Target: plasmid stabilization protein ParE from Roseovarius

Target sequence: MPGSYRFSRRTAERLSEIATWTNATFGPAQADRCERLFIDRLAALTEGRVQTRPLSRLTGAAHHETLTTLKVGRHLLILLPEPQGWVVIDILHDAQNLTDRDFDQEEP

Starting binder sequence: MDYKYVYAVSFREKEELLAFLRKARDEYSKKNPEAKKVIEELIEELKKGRSGILQTAIQFYQNMDRIAEEEKKKKRQ

Predicted starting complex, target first:
């Protein structure tokens, strides 16, 4: 059975900023497509159809061992697993927050 | 990190969110005319396709949080 997802207040603010920016930059059709992408990826997450990557592999910090990540387009979701689903605690923008870091070094 | 204030936004289809908003509107109609009005506006924008599912759900929670804070200030007076 699929679980659910919830957003932190910070995640809600980030998504509002993303939606506003996308609409202003590329127009309402692209903003709608972006929103559908988030909904579809989060649905896949709750259904177990996508894999996540531990945040600790990106930061090296041991206190991040419970947090995991999921890429959605150019954004990285920071996830807290819970017994009945997920909390999305933040969203990082790939171009702003990781411009000096390349994920191709993370392959096993 | 403080995760006790989280938004339940797991809506996949427009009709699911509309049902949720209509129920919320009816609950708030007895308590707060501003909240009722805001929810009615969200319903209309969603029905017209001017706002998407996820953005509408987020706006609902952000507006209810704002209104709750305003009510706390009024009660302290």
């Amino acid at each position: 059975m699929p679980g659910s997802y919830r957003f932190s207040r910070r995640t809600a603010e980030r998504l509002s900023e993303i939606a506003t920016w996308t609409n202003a930059t590329f127009g309402p059709a692209q903003a709608d497509r972006c929103e559908r992408l988030f909904i579809d990826r989060l649905a896949a997450l709750t259904e177990g159809r996508v894999q996540t990557r531990p945040l600790s592999r990106l930061t090296g910090a041991a206190h991040h061992e419970t947090l995991t990540t999921l890429k959605v387009g150019r954004h990285l979701l920071i996830l807290l697993p819970e017994p009945q689903g997920w909390v999305v605690i933040d969203i990082l923008h790939d171009a702003q927050n990781l411009t000096d870091r390349d994920f191709d070094q993370e392959e096993p | 990190m403080d995760y006790k204030y989280v938004y339940a936004v797991s809506f996949r289809e427009k009709e699911e969110l509309l049902a949720f908003l209509r129920k919320a509107r009816d609950e708030y109609s007895k308590k707060n005319p501003e909240a009722k009005k805001v929810i009615e506006e969200l319903i209309e924008e969603l029905k017209k396709g001017r706002s998407g599912i996820l953005q509408t759900a987020i706006q609902f929670y952000q507006n209810m949080d704002r209104i709750a804070e305003e009510e706390k200030k009024k009660k302290r007076q």

The structures here are generated by a model and the binding effects are predicted by scoring their interfaces, so nothing below has been measured.

## Variant 1: S10Y

Each variant is compared with the incumbent, the best design so far, which at first is the starting binder. Binder S10 sits in the loop after the first strand. Its side chain hydrogen-bonds to the backbone of target Y5, and it also rests against that residue. The substitution puts a large aromatic ring there.

S10Y is disfavored by the calculation, and the incumbent stays. The hydrogen bond is gone and Y10 only grazes target Y5. Tyrosine is probably too bulky for a spot that suits a small polar residue.

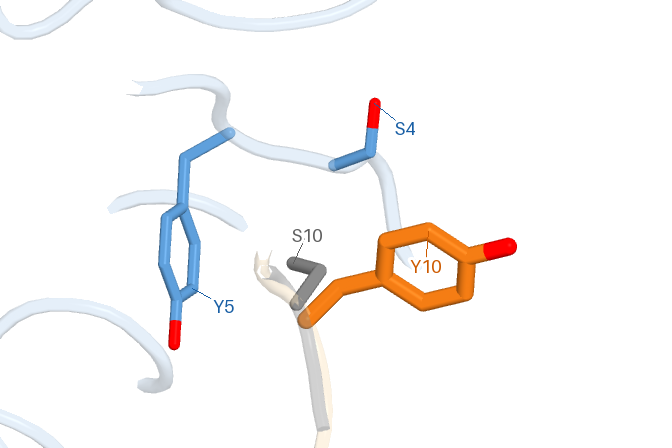
Close-up of S10Y beside target S4 and Y5, with the old side chain in gray, the new one in orange and the target in blue. Each close-up shows one of several predicted models, with close polar atoms joined by dashes; the discussion ignores those that don't recur across predictions.

## Variant 2: Y7K

Binder Y7 lies in the first strand. Its backbone pairs with the backbone of target F7 through a hydrogen bond, while its ring covers target R9 and A12. Lysine replaces the ring with a flexible, positively charged chain.

Predicted binding is much weaker, so the incumbent is kept. K7 loses all of those contacts and merely brushes target R6. Nearby, binder V6 and S10 lose contacts, and so does D65, which had a salt bridge with target R9. A likely reason is charge: lysine is a poor neighbor for arginine.

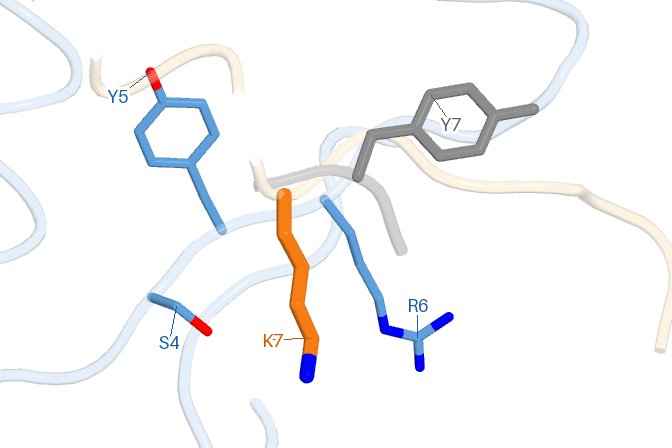
Close-up of Y7K near target S4, Y5 and R6, with the old binder laid onto the new pose.

## Variant 3: V6I, Y7G, V9A, L54M

Three substitutions fall in or beside the first strand. V6 touches target R6 and F7, Y7 makes the contacts described above, and V9 lies against target Y5 and F7. The fourth is in helix 3, where L54 fills a greasy patch formed by target F7, L15 and I39, beside E35, and its backbone hydrogen-bonds to E35.

The combination is predicted to be deleterious, and the incumbent stands. M54 keeps its contacts and adds target Y5 and F38, and A9 gains backbone hydrogen bonding with target Y5. G7, however, has no side chain to cover R9 and A12, and I6 makes only slight contact. The lost ring at position 7 may outweigh the gains, though the four effects are not separated.

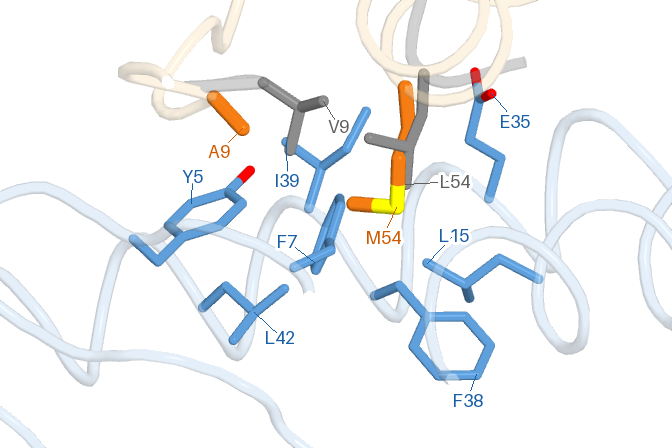
Close-up of L54M and V9A against target Y5, F7, L15, E35, F38 and I39.

## Variant 4: M1F, Y3I, Y7A, Q55R

In the incumbent, M1 has no lasting contact with the target, Y3 lies against target I89, and Y7 pairs with F7 and covers R9 and A12. In helix 3, the backbone of Q55 hydrogen-bonds to target E35.

This variant is expected to be a much weaker binder and is not carried forward. The model finds no reliable placement for it, so the new contacts cannot be read. Removing two aromatic rings, at positions 3 and 7, plausibly contributes, but no single substitution can be blamed.

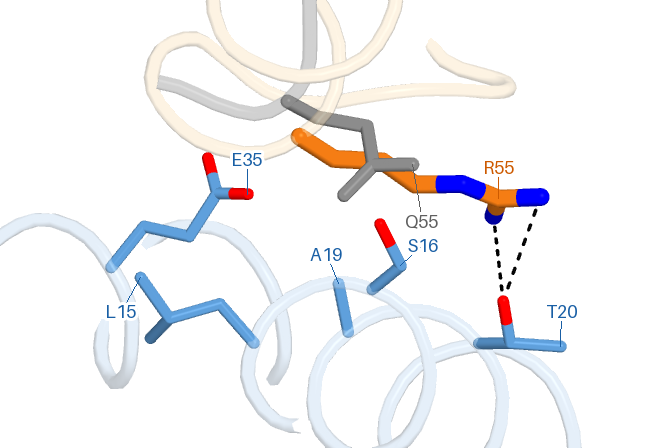
Close-up of Q55R near target L15, S16, A19 and E35.

## Variant 5: Y7F, S10Q, R12H, Q55M

Y7F removes only a hydroxyl group. S10 bonds to the backbone of target Y5, and Q55 bonds to E35 through its own backbone. R12, in the loop, forms a salt bridge with target E47, hydrogen-bonds to T46 and lies against A43.

The calculation strongly disfavors the set, leaving the incumbent in place. F7 of the binder loses its backbone pairing, Q10 barely reaches target S4, and H12 swaps its salt bridge for a backbone hydrogen bond to target R36. M55 does gain contact with target S16 and A19. Histidine, shorter and usually uncharged, is a weak substitute for arginine opposite E47, which may be part of the loss.

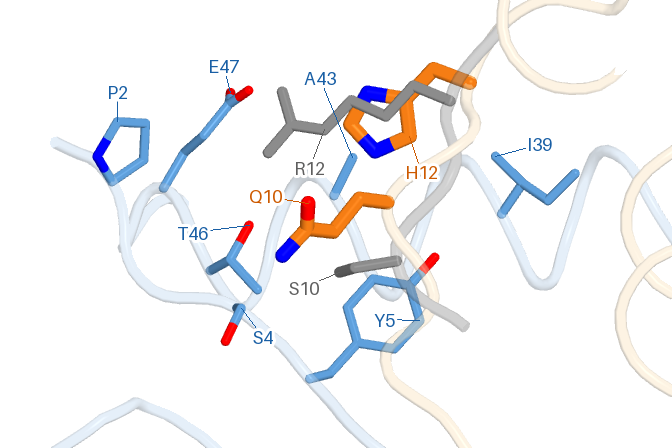
Close-up of R12H and S10Q near target S4, Y5, A43, T46 and E47.

## Variant 6: S10Y, L54N, Q55I, I58V

S10Y returns, now with three changes in helix 3. L54 sits in the greasy patch around target F7, L15 and I39, the backbone of Q55 holds E35, and I58 nestles against F7, A12 and L15.

Predicted binding drops sharply, and the incumbent remains. No dependable pose emerges, so the contacts offer no explanation. Polar asparagine in a greasy patch is a reasonable suspect, but the other three changes share the doubt.

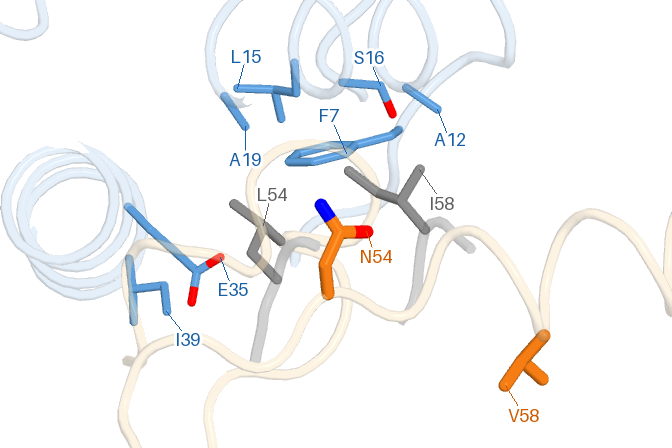
Close-up of L54N and I58V, laid onto the earlier design's pose, near target F7, A12, L15 and I39.

## Variant 7: Y7D, V9I, F11M, I53A

Y7 and V9 make the strand-side contacts already described. F11 only skims target Y5 and I39. I53, in helix 3, lies against target I39 and gives a backbone hydrogen bond to E35.

The variant is predicted to be strongly deleterious, so nothing changes in the incumbent. Again the binder is not placed with confidence. Aspartate could in principle attract R9, but it gives up the aromatic surface of Y7, while alanine at position 53 offers less greasy surface to I39. Either loss may matter.

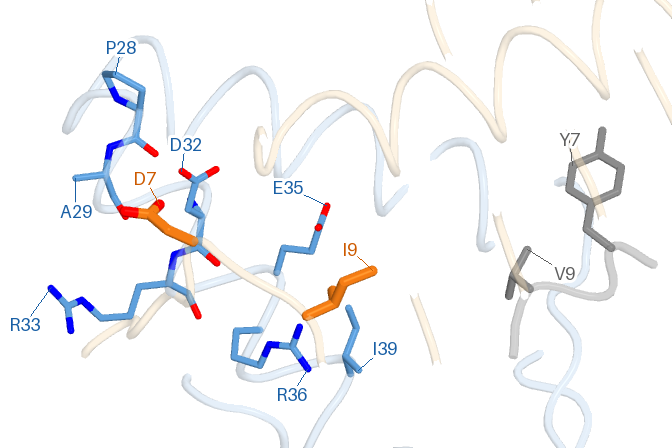
Close-up of Y7D and V9I, laid onto the earlier design's pose, with target D32, R33, E35, R36 and I39.

## Variant 8: D65N

D65 is near the end of helix 3 and forms a salt bridge with target R9. Asparagine is almost the same size but carries no charge.

This single substitution is predicted to weaken binding, and the incumbent holds. N65 has no lasting contact with the target, and S10 also loses its touch on target Y5. The lost negative charge opposite R9 is the simplest explanation.

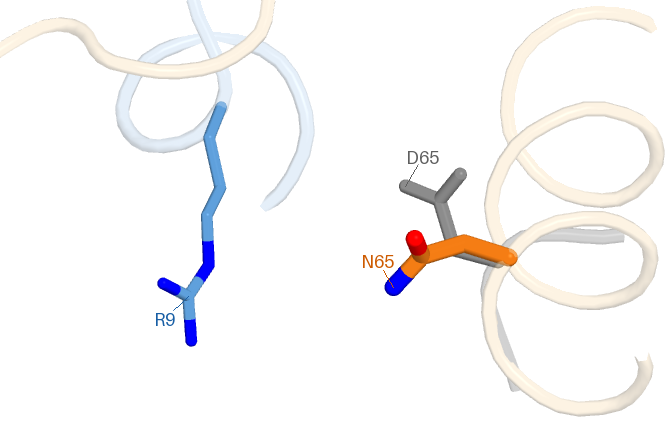
Close-up of D65N opposite target R9.

## Variant 9: Y5E, R12H, I53M, D65W

Y5, in the loop before the first strand, lies against target R9, which also pairs with D65. R12 bridges to E47, and I53 touches I39 and bonds to E35 through its backbone.

The set is strongly disfavored by the calculation, and the incumbent is retained. With no trustworthy pose, the new contacts are unknown. R12H and D65W each remove a charge that had an opposite partner on the target, a plausible but unproven cause.

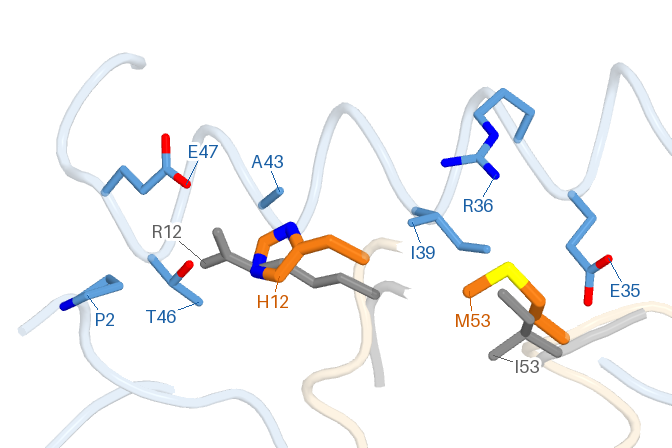
Close-up of R12H and I53M near target E35, R36, I39, A43, T46 and E47.

## Variant 10: Y5H

Here position 5 changes alone. Y5 lies against target R9, and histidine offers a smaller aromatic ring in its place.

Y5H is favored by the calculation and becomes the new incumbent. H5 still rests against R9, while the salt bridge between D65 and R9 is no longer seen. The contacts therefore do not explain the gain; they show only that a smaller ring can keep this contact.

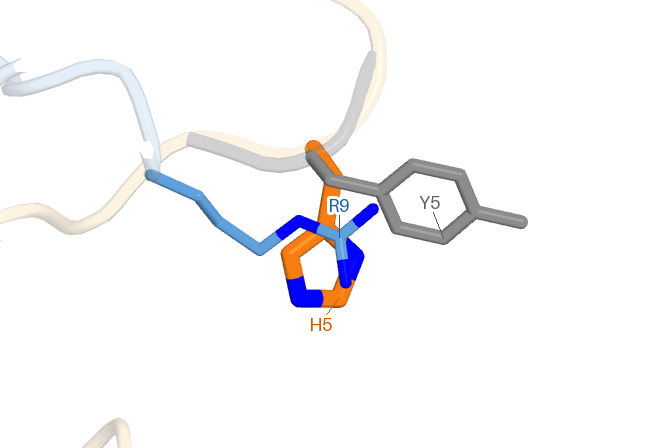
Close-up of Y5H against target R9.

## Variant 11: V6L

In the incumbent, V6 of the first strand touches target R6 and F7. Leucine is slightly larger and equally greasy.

The substitution is predicted to be neutral, so the incumbent is not replaced. L6 keeps R6, gives up F7, and reaches S8 and V87. One set of greasy contacts seems to be traded for another of similar worth.

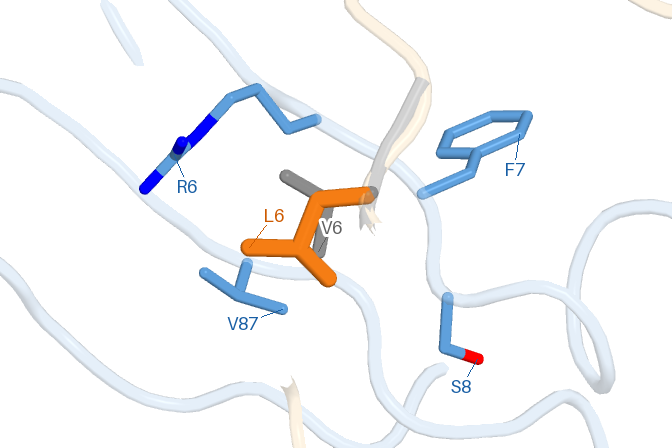
Close-up of V6L near target R6, F7, S8 and V87.

## Variant 12: M1F

In the current incumbent, M1 at the start of the chain lies against target L67. Phenylalanine brings a rigid aromatic ring.

M1F is expected to be a weaker binder by itself, and the incumbent stays. Yet F1 keeps L67 and adds I89, so the contacts do not account for the result.

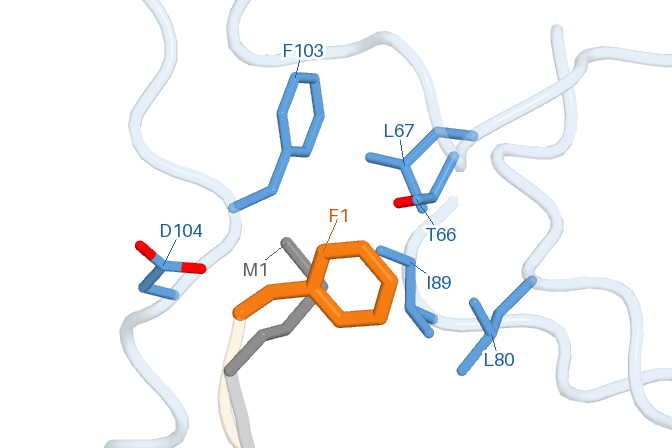
Close-up of M1F near target L67, L80 and I89.

## Variant 13: Y3F, A8S, I53L, L54W

Y3 now touches target L80 and I89. A8, in the first strand, only skims Y5 and R6. I53 and L54 hold their helix 3 positions against I39 and the greasy patch, each with a backbone hydrogen bond to E35.

Predicted binding is far weaker, and the incumbent is kept. F3 and L53 preserve the old contacts, and S8 has none that last. W54 reaches F38 but loses its backbone hydrogen bond to E35. Tryptophan may be too large for this site, though the data do not isolate it.

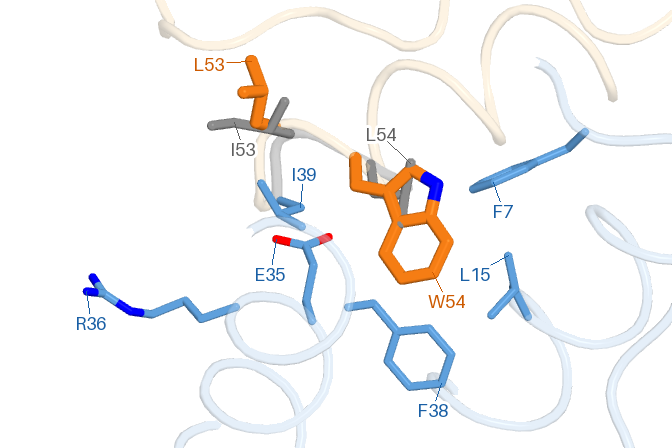
Close-up of L54W and I53L near target F7, L15, E35, F38 and I39.

## Variant 14: Y7F

This variant tests the hydroxyl of Y7 alone. The incumbent's tyrosine pairs with the backbone of target F7 and covers R9 and A12.

Y7F is predicted to be strongly deleterious, and the incumbent stands. The backbone pairing and the A12 contact survive, but the R9 contact disappears, along with Y3's touch on L80 and S10's on Y5. The polar hydroxyl probably matters beside charged R9.

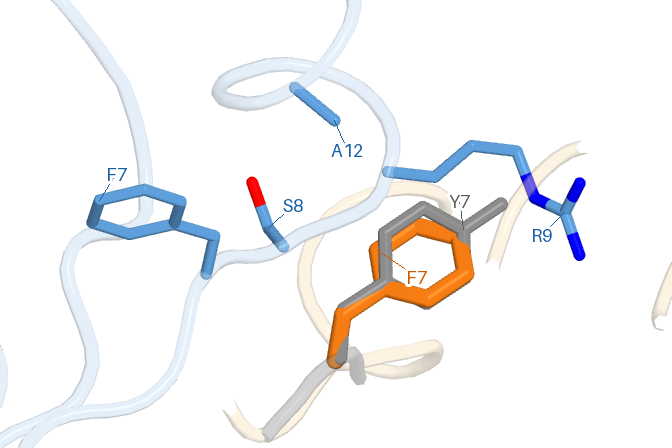
Close-up of Y7F near target F7, S8, R9 and A12.

## Variant 15: A8K

A8 is a small strand residue that skims target Y5 and R6. Lysine adds length and positive charge.

The calculation disfavors A8K, so the incumbent remains. K8 lies along R6, H5 gains a hydrogen bond to R9, and D65 regains its salt bridge there, while Y3 loses L80. Placing one positive charge beside another may cost more than those contacts return.

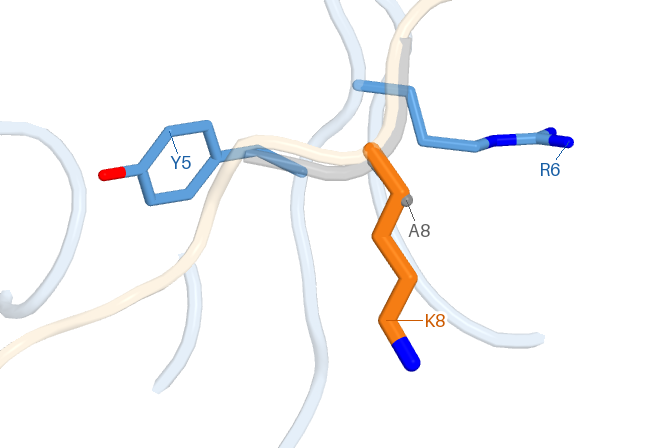
Close-up of A8K near target Y5 and R6.

## Variant 16: M1F, V6L, Q55H, Q62L

M1F and V6L return together with two helix 3 changes. M1 touches L67, and V6 touches R6 and F7. Q55 lies against A19 and bonds to E35 through its backbone, and Q62 skims A12, E13 and S16.

Predicted binding is stronger, and this variant becomes the incumbent. F1 lies against I89, L6 against R6 and V87, and L62 against A12 and E13, while H55 makes only light contact. Elsewhere, Q59 hydrogen-bonds to S16 and E69 forms a salt bridge with R9, although H5 loses its R9 contact. Greasy L62 probably suits A12 better than glutamine does, but the gain belongs to the set.

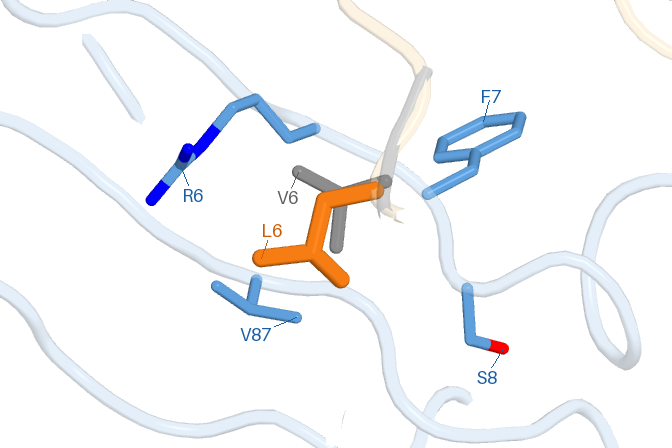
Close-up of V6L near target R6, F7, S8 and V87.

## Variant 17: F1A, D2N, I53A, I58V

F1 lies against target I89, and D2 has no lasting contact. I53 bonds to E35 through its backbone, and I58 fits against F7, A12 and L15.

The variant is strongly disfavored, and the incumbent is unchanged. The model does not settle on a pose. Three of the four changes trim greasy side chains, which could loosen the interface, but their shares are unknown.

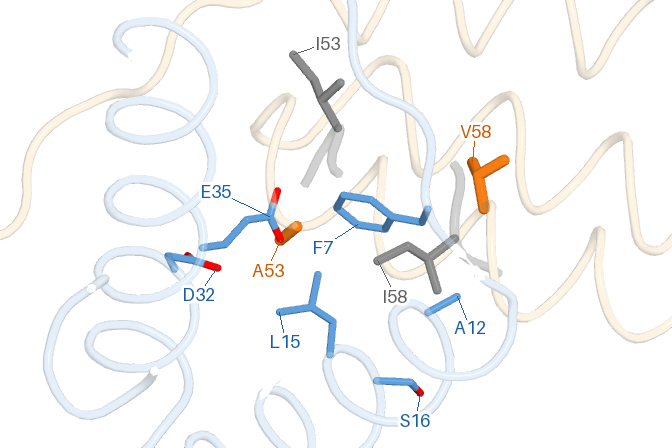
Close-up of I58V and I53A, laid onto the earlier design's pose, near target F7, A12, L15 and E35.

## Variant 18: H5F, Y7T, L62K, E69I

H5 skims F7, S8 and R9, Y7 keeps its usual contacts, L62 covers A12 and E13, and E69 pairs with R9.

This is expected to be a much weaker binder, and the incumbent stays. F5 lies against R9 and I53 regains I39, but T7 only grazes the target strand, and K62 and I69 hold nothing steadily. Losing the ring at position 7 and the negative charge at position 69 are both likely contributors.

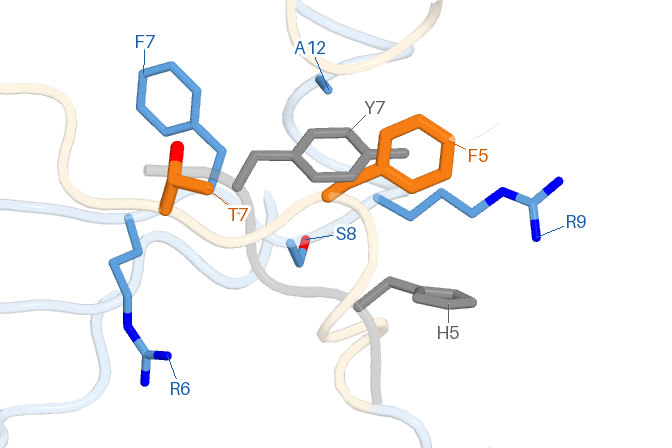
Close-up of Y7T and H5F near target F7, S8, R9 and A12.

## The design that remains

The overall best is the variant carrying Y5H, M1F, V6L, Q55H and Q62L. It is predicted to be a far stronger binder than the starting design, with a confidently modelled interface.

Final binder sequence: FDYKHLYAVSFREKEELLAFLRKARDEYSKKNPEAKKVIEELIEELKKGRSGILHTAIQFYLNMDRIAEEEKKKKRQ

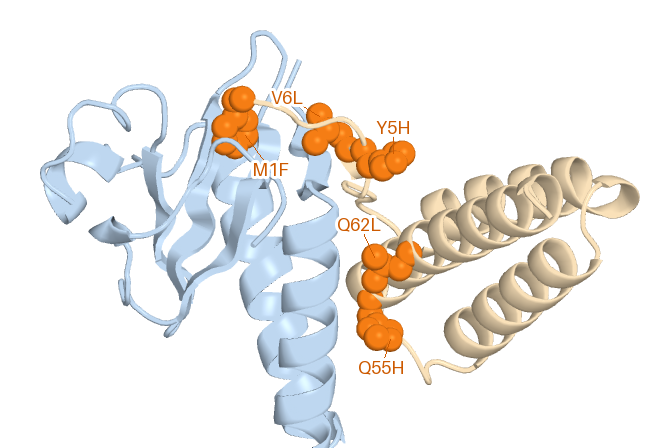
The whole final complex, with the target in pale blue, the binder in pale orange and the side chains that differ from the start as orange spheres.

## What this target wants from a binder

The predictions favor tyrosine at position 7 above all. Every replacement tried there loses, and Y7K and Y7F do so alone, so both the ring and its hydroxyl appear to count beside R9 and A12. Position 10 favors a small polar residue: S10Y fails alone, and S10Q fails in company.

Target R9 seems to welcome a negative partner. D65 fills that role at first and E69 in the final design, so the exact position may be flexible. Extra positive charge near R6 or R9 is best avoided, as A8K and Y7K suggest. Histidine is favored at position 5, for reasons the contacts leave open.

In helix 3, L54 and I58 cover the greasy patch around F7, L15 and I39, and I53 supports it beside E35. Keeping these side chains greasy and close to their present size is the cautious choice, since every set that alters them does worse, though none was tested alone. The same caution applies to R12 opposite E47. Leucine at position 62 looks promising over A12, and position 6 accepts valine or leucine. Phenylalanine at position 1 is unfavorable alone but tolerated in the final set, a reminder that a substitution's predicted value depends on its surroundings.